Tuning a helical minibinder against a bacterial tail protein

The surface that the binder covered on its target, a bacterial tail protein, was a largely hydrophobic patch of strands, loops and part of a helix, with charged residues along one edge. The binder, 93 residues long, laid two helices across it. All structures and binding effects described here came from computer models, and none was measured in an experiment.

Target sequence: MKVKIQEAAGLRGVFRLKVFKKGKLFETYEDNNLIVSGAKEALAHLLAGQGTGKNLTSIGFGTNGAVPLPEDTALKNAFVKDVTKITFPKQGYVEFSWDLLTSEANGKEIIEFGLLLSDGTLFSRKTRIKPISKDSDIALEGQWEIIF

Starting binder: SWEDGLPPTIQLALSLLESAELAWQRNARYYPERRRQRLREIEEMEDASEEEKEEMRREVEEEWRRQQQELVEDQQQMQEWGPWIMQKIKELQ

The two are predicted to dock like this:
């Protein structure tokens, strides 16, 4: 029996990733059917912390390949940075643009991505099957969209 | 507050508009500071000809112009999204 999560959970999303090697596009990936399951802890922080400056502003690159679950609370050994932009490309869409520079997270075996609140609380996770072995020749770009 | 009675999805949407405004403000501060820093670095270069420096300055100004246009466009998107949220709230009435 499937447990129904409250209305804030289960929003649709899009995840886009481009991998550049030595400045040349090496891989493009897109998942148009992402389930954005706002983690219960993150939703509680956002709703309880109104006006406190807790915002959904960060992307994390971690090493846990386990299937994302609503009970997830953290990324593993993550490198975290601010998203570069938050925009509204069309009605009902919120788009988080992000990158990972050639100087960042080198040596990390990236297999998961997460949207994080400004206090580090995990909002949502996306995993991939094949890790990215991050090094100084590699840069990433991408977007995480939430559709209302 | 009045937001506390709204469905969690609408509360999230309002929170994301706030997040976008903060990111916009950060970029609005960062872009002109970065421009000044780049121009200073070019001025202080000892291993570049004046012709090379002028070309670099043109690139800085072109990037700055592009960034100013992006800030305007991004702000317009935020303005359009606000009415969409308000319409969703009205549909709850």
């Amino acid at each position: 029996m499937k447990v129904k999560i409250q209305e804030a959970a289960g929003l649709r999303g899009v995840f886009r990733l481009k991998v550049f090697k030595k400045g040349k596009l090496f891989e493009t990936y897109e998942d148009n059917n992402l389930i954005v399951s706002g983690a219960k802890e993150a939703l509680a922080h956002l709703l309880a912390g109104q006006g406190t400056g807790k915002n959904l502003t960060s992307i994390g690159f971690g090493t846990n390949g386990a299937v994302p679950l609503p009970e997830d609370t953290a990324l593993k050994n993550a490198f975290v940075k601010d998203v570069t932009k938050i925009t509204f490309p069309k009605q009902g869409y919120v788009e988080f643009s992000w990158d990972l520079l050639t100087s960042e997270a080198n040596g990390k075996e990236i297999i998961e991505f997460g949207l994080l609140l400004s206090d580090g609380t995990l909002f949502s996770r996306k995993t991939r099957i094949k890790p990215i072995s991050k090094d100084s020749d590699i840069a990433l770009e991408g977007q995480w969209e939430i559709i209302f | 507050s009045w937001e506390d009675g709204l469905p969690p999805t609408i509360q999230l949407a309002l929170s994301l508009l706030e997040s976008a405004e903060l990111a916009w403000q950060r970029n609005a501060r960062y872009y002109p500071e970065r421009r000044r820093q780049r121009l200073r670095e070019i001025e202080e270069m000892e291993d570049a000809s004046e012709e090379e420096k002028e070309e670099m300055r043109r690139e800085v100004e072109e990037e700055w112009r592009r960034q100013q246009q992006e800030l305007v466009e991004d702000q317009q998107q935020m303005q359009e999204w606000g009415p969409w949220i308000m319409q969703k709230i009205k549909e709850l009435q």

The binder's first helix set Leu12, Leu16 and Ala20 against the hydrophobic patch and reached the target's Asp82 with Arg26. Its second helix contributed Gln77, Trp81 and Trp84 along the stretch from the target's Phe88 to Phe148. Each round made substitutions in the baseline, the best design up to that point, and was compared with it.

Round 1 combined L16F, Q77G and W84Y, giving a poorer predicted binder. The binder's Phe16 reached the target's Leu117 and Phe123 but left Leu56, whose backbone also lost a hydrogen bond from the binder's Ser19. Gly77 had no side chain to keep the glutamine's hydrogen bond to the backbone of the target's Phe88. Tyr84 gained one to the target's Phe148 backbone, but the losses apparently outweighed it.

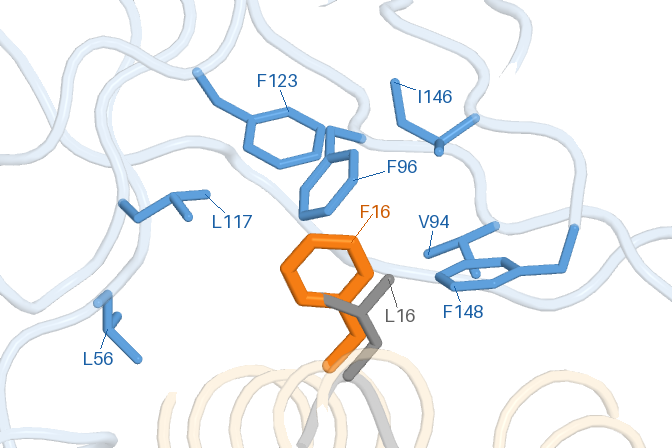
L16F, with the old side chain in gray, the new one in orange and target residues, including Leu56, Phe96 and Phe123, in blue. Throughout, dashed lines are the polar contacts of just the one model drawn; the text counts only contacts that most of the models share.

In round 2, E18G and W81F produced a better predicted binder, which became the baseline. Binder position 18 only grazed the target's Asn55 before and after. Phe81 kept the tryptophan's contacts with the target's Phe88 and Val94 and exchanged Phe148 for Gly92. The smaller ring may have fitted more comfortably, though neither substitution was tried alone.

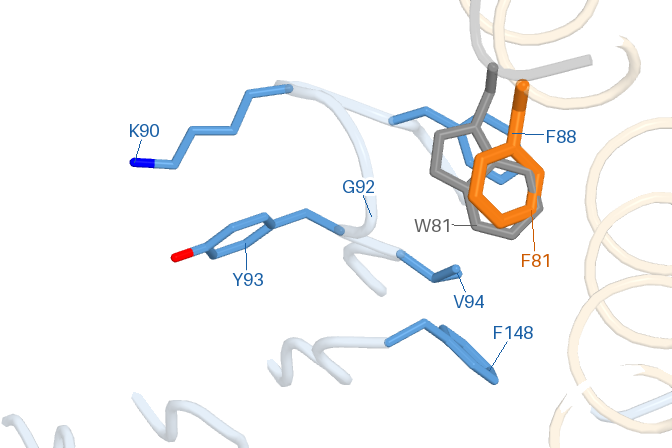
W81F beside the target's Phe88, Gly92, Val94 and Phe148.

Round 3 introduced L22I, A23L and R26Y, and the result was a comparable predicted binder, so the baseline stayed. Leu23 extended the alanine's contact with the target's Ile86 to Val83 and Lys85. However, Ile22 drew back from the target's Asn55, and Tyr26 gave up the arginine's salt bridge to Asp82 and hydrogen bond to the Val83 backbone. Gains and losses may have cancelled.

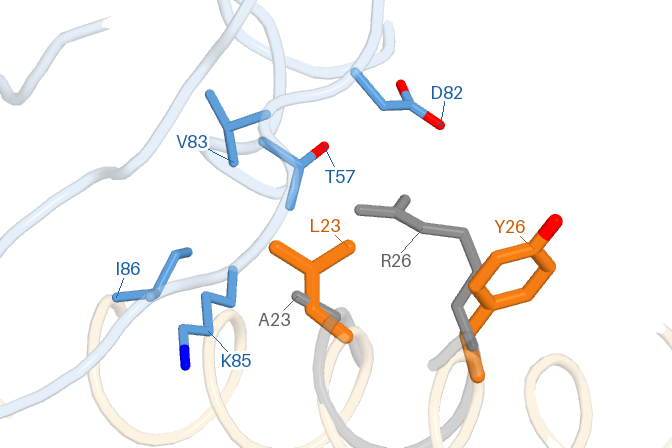
A23L and R26Y near the target's Asp82, Val83, Lys85 and Ile86.

With L16K, A23L and Q77V, round 4 yielded a far poorer predicted binder. It could not be placed reliably on the target, so only the old contacts offered clues. The binder's Leu16 had nestled among the target's Leu56, Val94, Phe96 and Phe148, where burying a charged lysine would probably be costly. Val77 also lacked the amide that had bonded to the target's backbone.

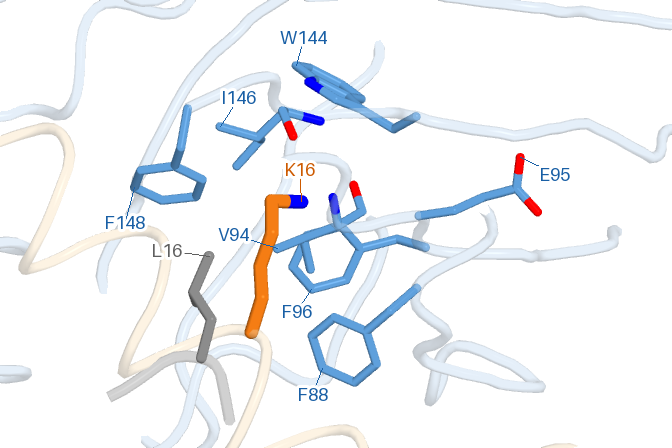
L16K, superimposed on the earlier design's pose, with the target's Val94, Phe96 and Phe148.

The pairing of Q77M and F81L in round 5 also made a far poorer predicted binder, with no dependable binding arrangement. Both original side chains had leaned on the target's Phe88. Methionine could not reproduce the glutamine's hydrogen bond, and leucine lacked the broad face of an aromatic ring, so together they may have loosened the second helix.

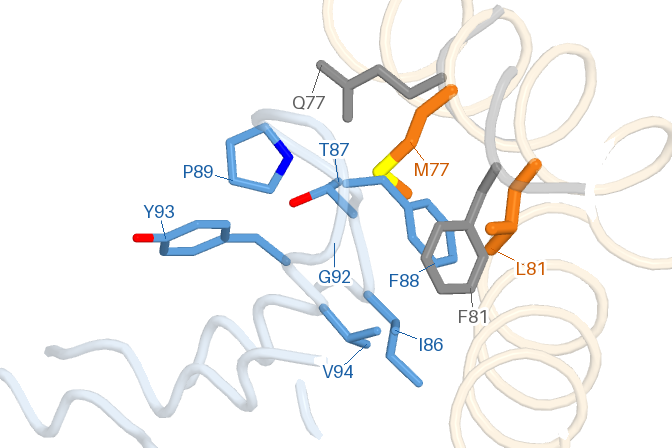
Q77M and F81L, overlaid on the earlier design's pose, around the target's Phe88, Gly92 and Val94.

Round 6 made a single substitution, A23V, and gave a better predicted binder that was carried forward. Where alanine had met only the target's Ile86, valine also reached Thr57 and Lys85. Its two methyl groups probably filled spare room against the target's strands, at the apparently small price of some close contact between the binder's Arg26 and the target's Asp82.

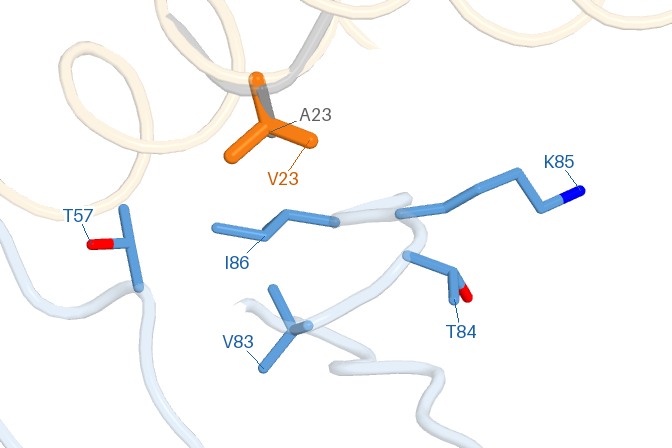
A23V among the target's Thr57, Lys85 and Ile86.

V23I and N27H followed in round 7, making a poorer predicted binder. His27 kept the asparagine's hydrogen bond to the target's Thr84 backbone and added contact with Lys85, but Ile23 retained only Ile86. Along the helix, the binder's Ser19 and Arg26 lost hydrogen bonds to the backbone of the target's Leu56 and Val83, and the binder's Leu22 left Asn55. The bulkier pair may have propped the helix away from the surface.

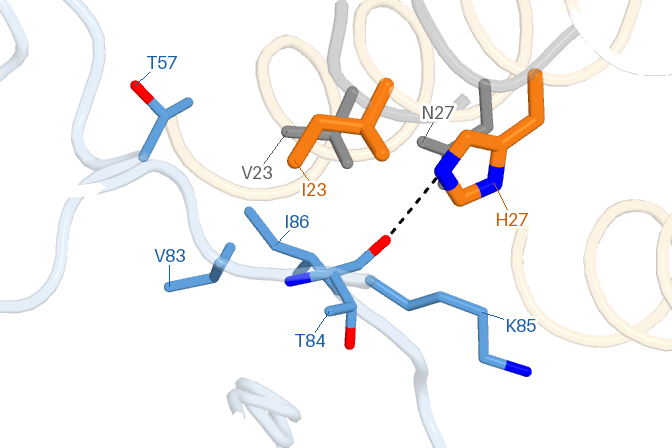
V23I and N27H alongside the target's Thr57, Thr84, Lys85 and Ile86.

Round 8 tried A13M and S15M, which left the design neither a better nor a poorer predicted binder. Met13 touched the target's Phe148, just as alanine had. Met15 turned the serine's faint contacts into firmer ones with the target's Leu46, Asn55 and Leu56, while the binder's Leu16 lost touch with Phe96. The added contact brought no clear benefit, and both methionines were dropped.

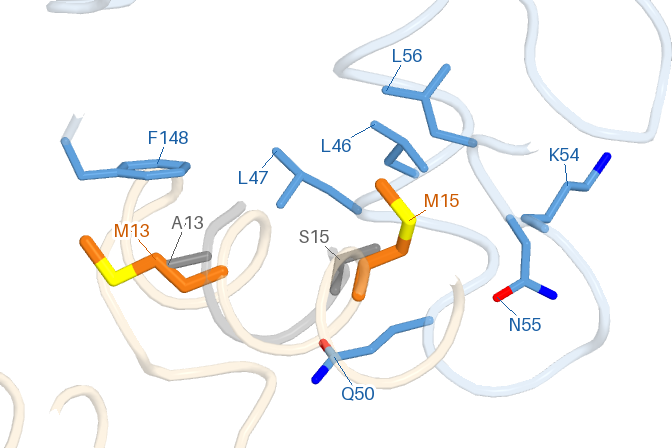
S15M and A13M with the target's Leu46, Asn55, Leu56 and Phe148.

In round 9, V23A together with F81M gave a far poorer predicted binder. Returning to alanine surrendered the target's Thr57 and Lys85, undoing the gain of round 6. Met81 held on to the target's Phe88 but not Gly92 or Val94. Both helices thus lost contact at once, which may explain the size of the drop.

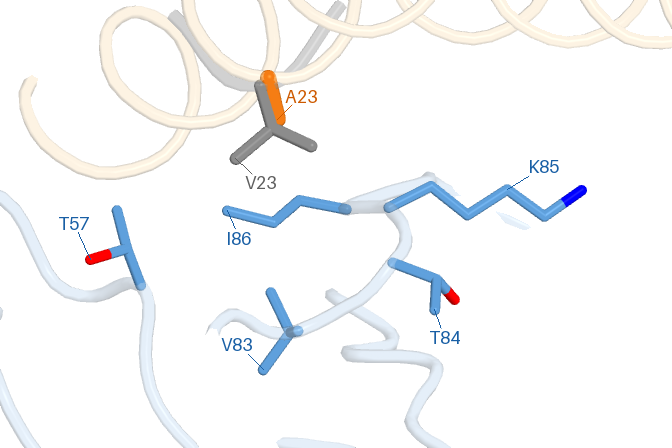
V23A facing the target's Thr57, Lys85 and Ile86.

A20V and Q77L made up round 10, and the variant was a far poorer predicted binder whose position on the target remained uncertain. The binder's Ala20 had sat against the target's Ile86 and Phe88, perhaps too closely to admit a branched side chain. Leu77 also removed the hydrogen-bonding amide, so either substitution could have been responsible.

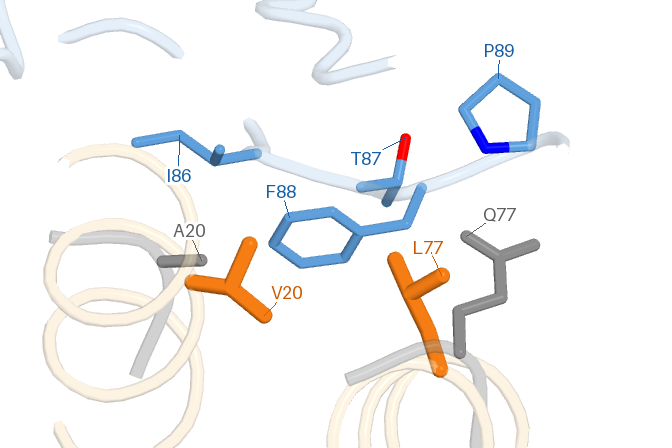
Q77L and A20V, placed on the earlier design's pose, near the target's Ile86 and Phe88.

Round 11 tested L22I alone and returned an essentially equivalent predicted binder. Leucine had rested against the target's Asn55, whereas isoleucine only brushed it. This contact with a polar loop residue seemed to contribute little, and the baseline kept its leucine.

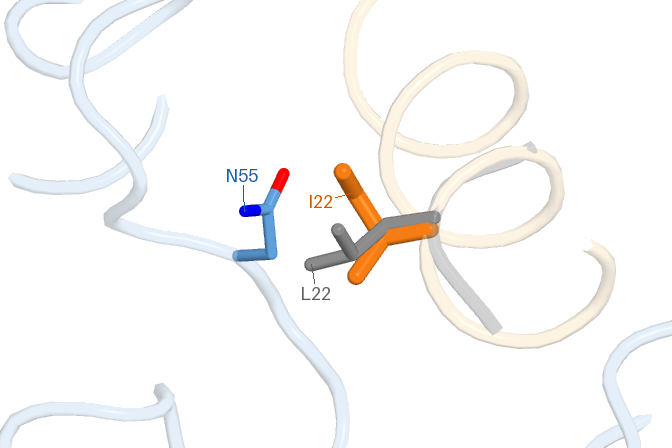
L22I next to the target's Asn55.

A20I, on its own in round 12, resulted in a far poorer predicted binder. No trustworthy complex emerged, and this time a single substitution was responsible. The likely reason was crowding: the target's Ile86 and Phe88 left room for a methyl group, and isoleucine would have forced the helix outward.

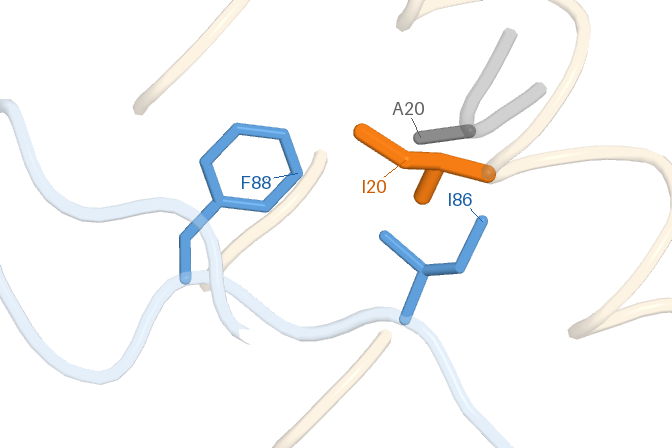
A20I with the target's Ile86 and Phe88.

Round 13 joined A13L to F81M, for a predicted binder on a par with the baseline, which was retained. Leu13 kept the alanine's contact with the target's Phe148, and the binder's Pro8 picked up the target's Ala8. Met81 again lost the target's Gly92 and Val94. Methionine was therefore tolerable in this setting, suggesting that losing the binder's Val23 mattered in round 9, although Leu13 may have compensated here.

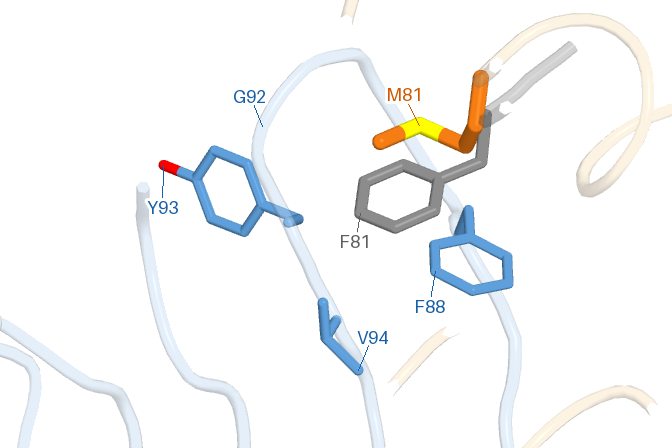
F81M beside the target's Phe88, Gly92 and Val94.

After A20G and L22Y in round 14, the design was a similar predicted binder, and neither substitution was kept. Gly20 nearly lost contact with the target's Ile86 and Phe88. Tyr22 added the target's Thr57 to Asn55, and the binder's Leu16 gained Ile146. Shrinking position 20 seemed easier to absorb than enlarging it, though the tyrosine may have masked a cost.

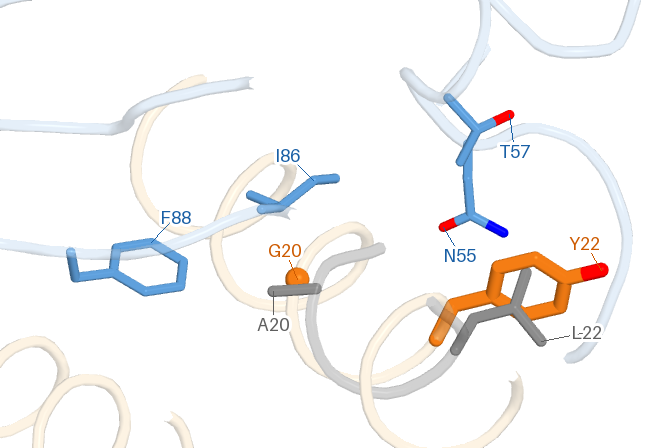
A20G and L22Y with the target's Asn55, Thr57, Ile86 and Phe88.

Round 15 brought together D74T, P83G and W84Y, and this better predicted binder became the baseline. Tyr84 preserved the tryptophan's contacts with the target's Gln91, Gly92 and Phe148 and added a hydrogen bond to the Phe148 backbone, while the binder's Phe81 also gained contact with that residue. Thr74 gave up the aspartate's salt bridge to the target's Lys85. Binder position 83 stayed clear of the target, but removing a proline may have relaxed the helix. The tyrosine's bond was a plausible contributor, yet it had also formed in round 1, and no substitution here was tested separately.

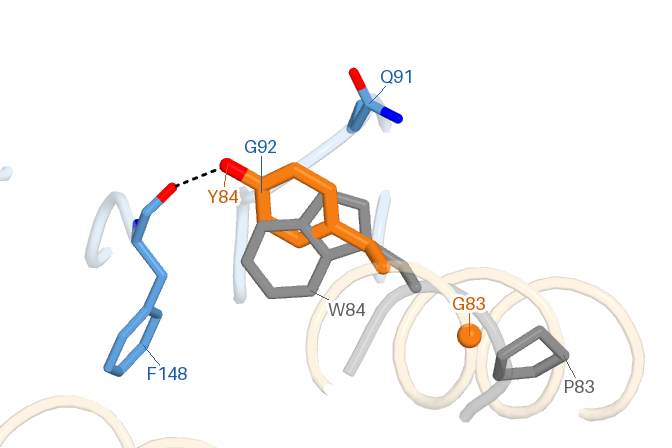
W84Y and P83G, shown with the target's Gln91, Gly92 and Phe148.

S15W, R26H and Y84V, in round 16, led to a poorer predicted binder. Trp15 reached much further than serine, meeting the target's Leu46, Asn55, Leu56, Leu117 and Phe123 and hydrogen bonding to the Lys54 backbone. But His26 and Val84 both fell out of lasting contact, forfeiting the salt bridge to the target's Asp82 and the bonds to its backbone. The binder's Leu17 also left the target's Phe88. One well-filled site apparently could not repay losses spread across the interface.

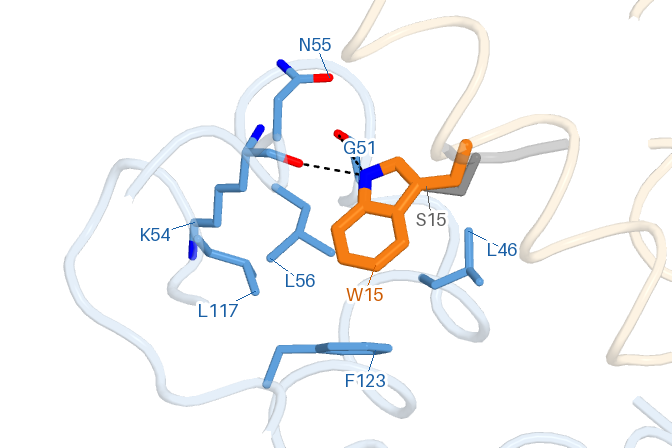
S15W among the target's Leu46, Lys54, Leu56, Leu117 and Phe123.

Round 17 combined S15Q with A20P and produced a far poorer predicted binder. Gln15 merely skimmed the target's Leu46 and the stretch from Gly51 to Asn55, and Pro20 lost the alanine's hold on Ile86 and Phe88. The binder settled in a different position, with its Leu17 reaching the target's Val94 and Phe96 but its Leu12 leaving Leu43 and Phe123. Proline cannot donate a backbone hydrogen bond and may have distorted the first helix.

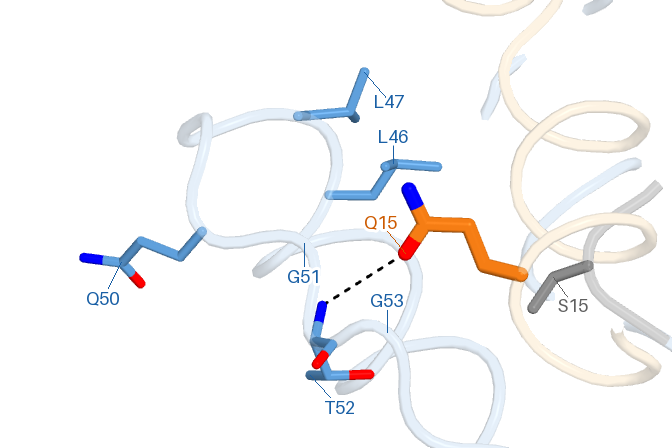
S15Q near the target's Leu46, Gln50, Gly51 and Thr52.

The best design overall came from round 15 and carried E18G, A23V, D74T, W81F, P83G and W84Y. It was a far better predicted binder than the starting design, with a confidently modelled interface in which the binder's Glu70 formed a salt bridge to the target's Lys85.

Final binder: SWEDGLPPTIQLALSLLGSAELVWQRNARYYPERRRQRLREIEEMEDASEEEKEEMRREVEEEWRRQQQELVETQQQMQEFGGYIMQKIKELQ

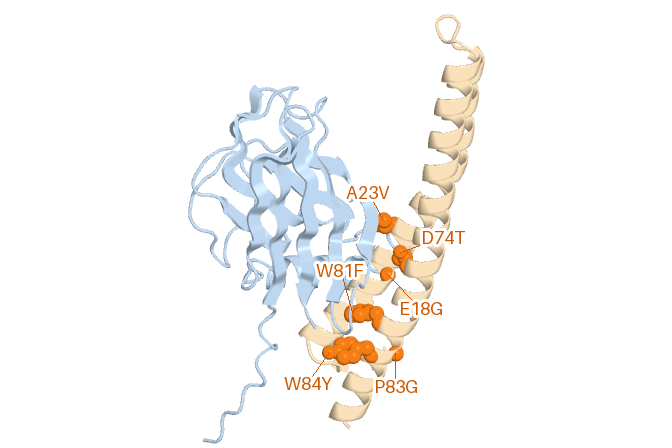
The final complex, with the target in pale blue, the binder in pale orange and side chains that differ from the start as orange spheres.

For this target, the predictions favored a hydrophobic center with closely matched side chain sizes. On the first helix, the binder's Leu12 and Leu16 covered the patch around the target's Phe96, Phe123 and Phe148. Position 20 needed to stay small against the target's Ile86 and Phe88, and valine suited position 23 better than alanine. On the second helix, the favored design placed phenylalanine at 81 and tyrosine at 84, although both arrived alongside other substitutions.

Around that center, the predictions favored keeping polar side chains that bonded to the target's backbone: the binder's Ser19, Arg26, Asn27 and Gln77. Every variant lacking Gln77 was a poorer predicted binder, though it was never replaced alone. Extra bulk at binder positions 13, 15 and 22 brought no clear gain. The changes to avoid were a branched residue or proline at 20, probably a buried charge at 16, and combinations that gained contact in one spot while giving up hydrogen bonds elsewhere.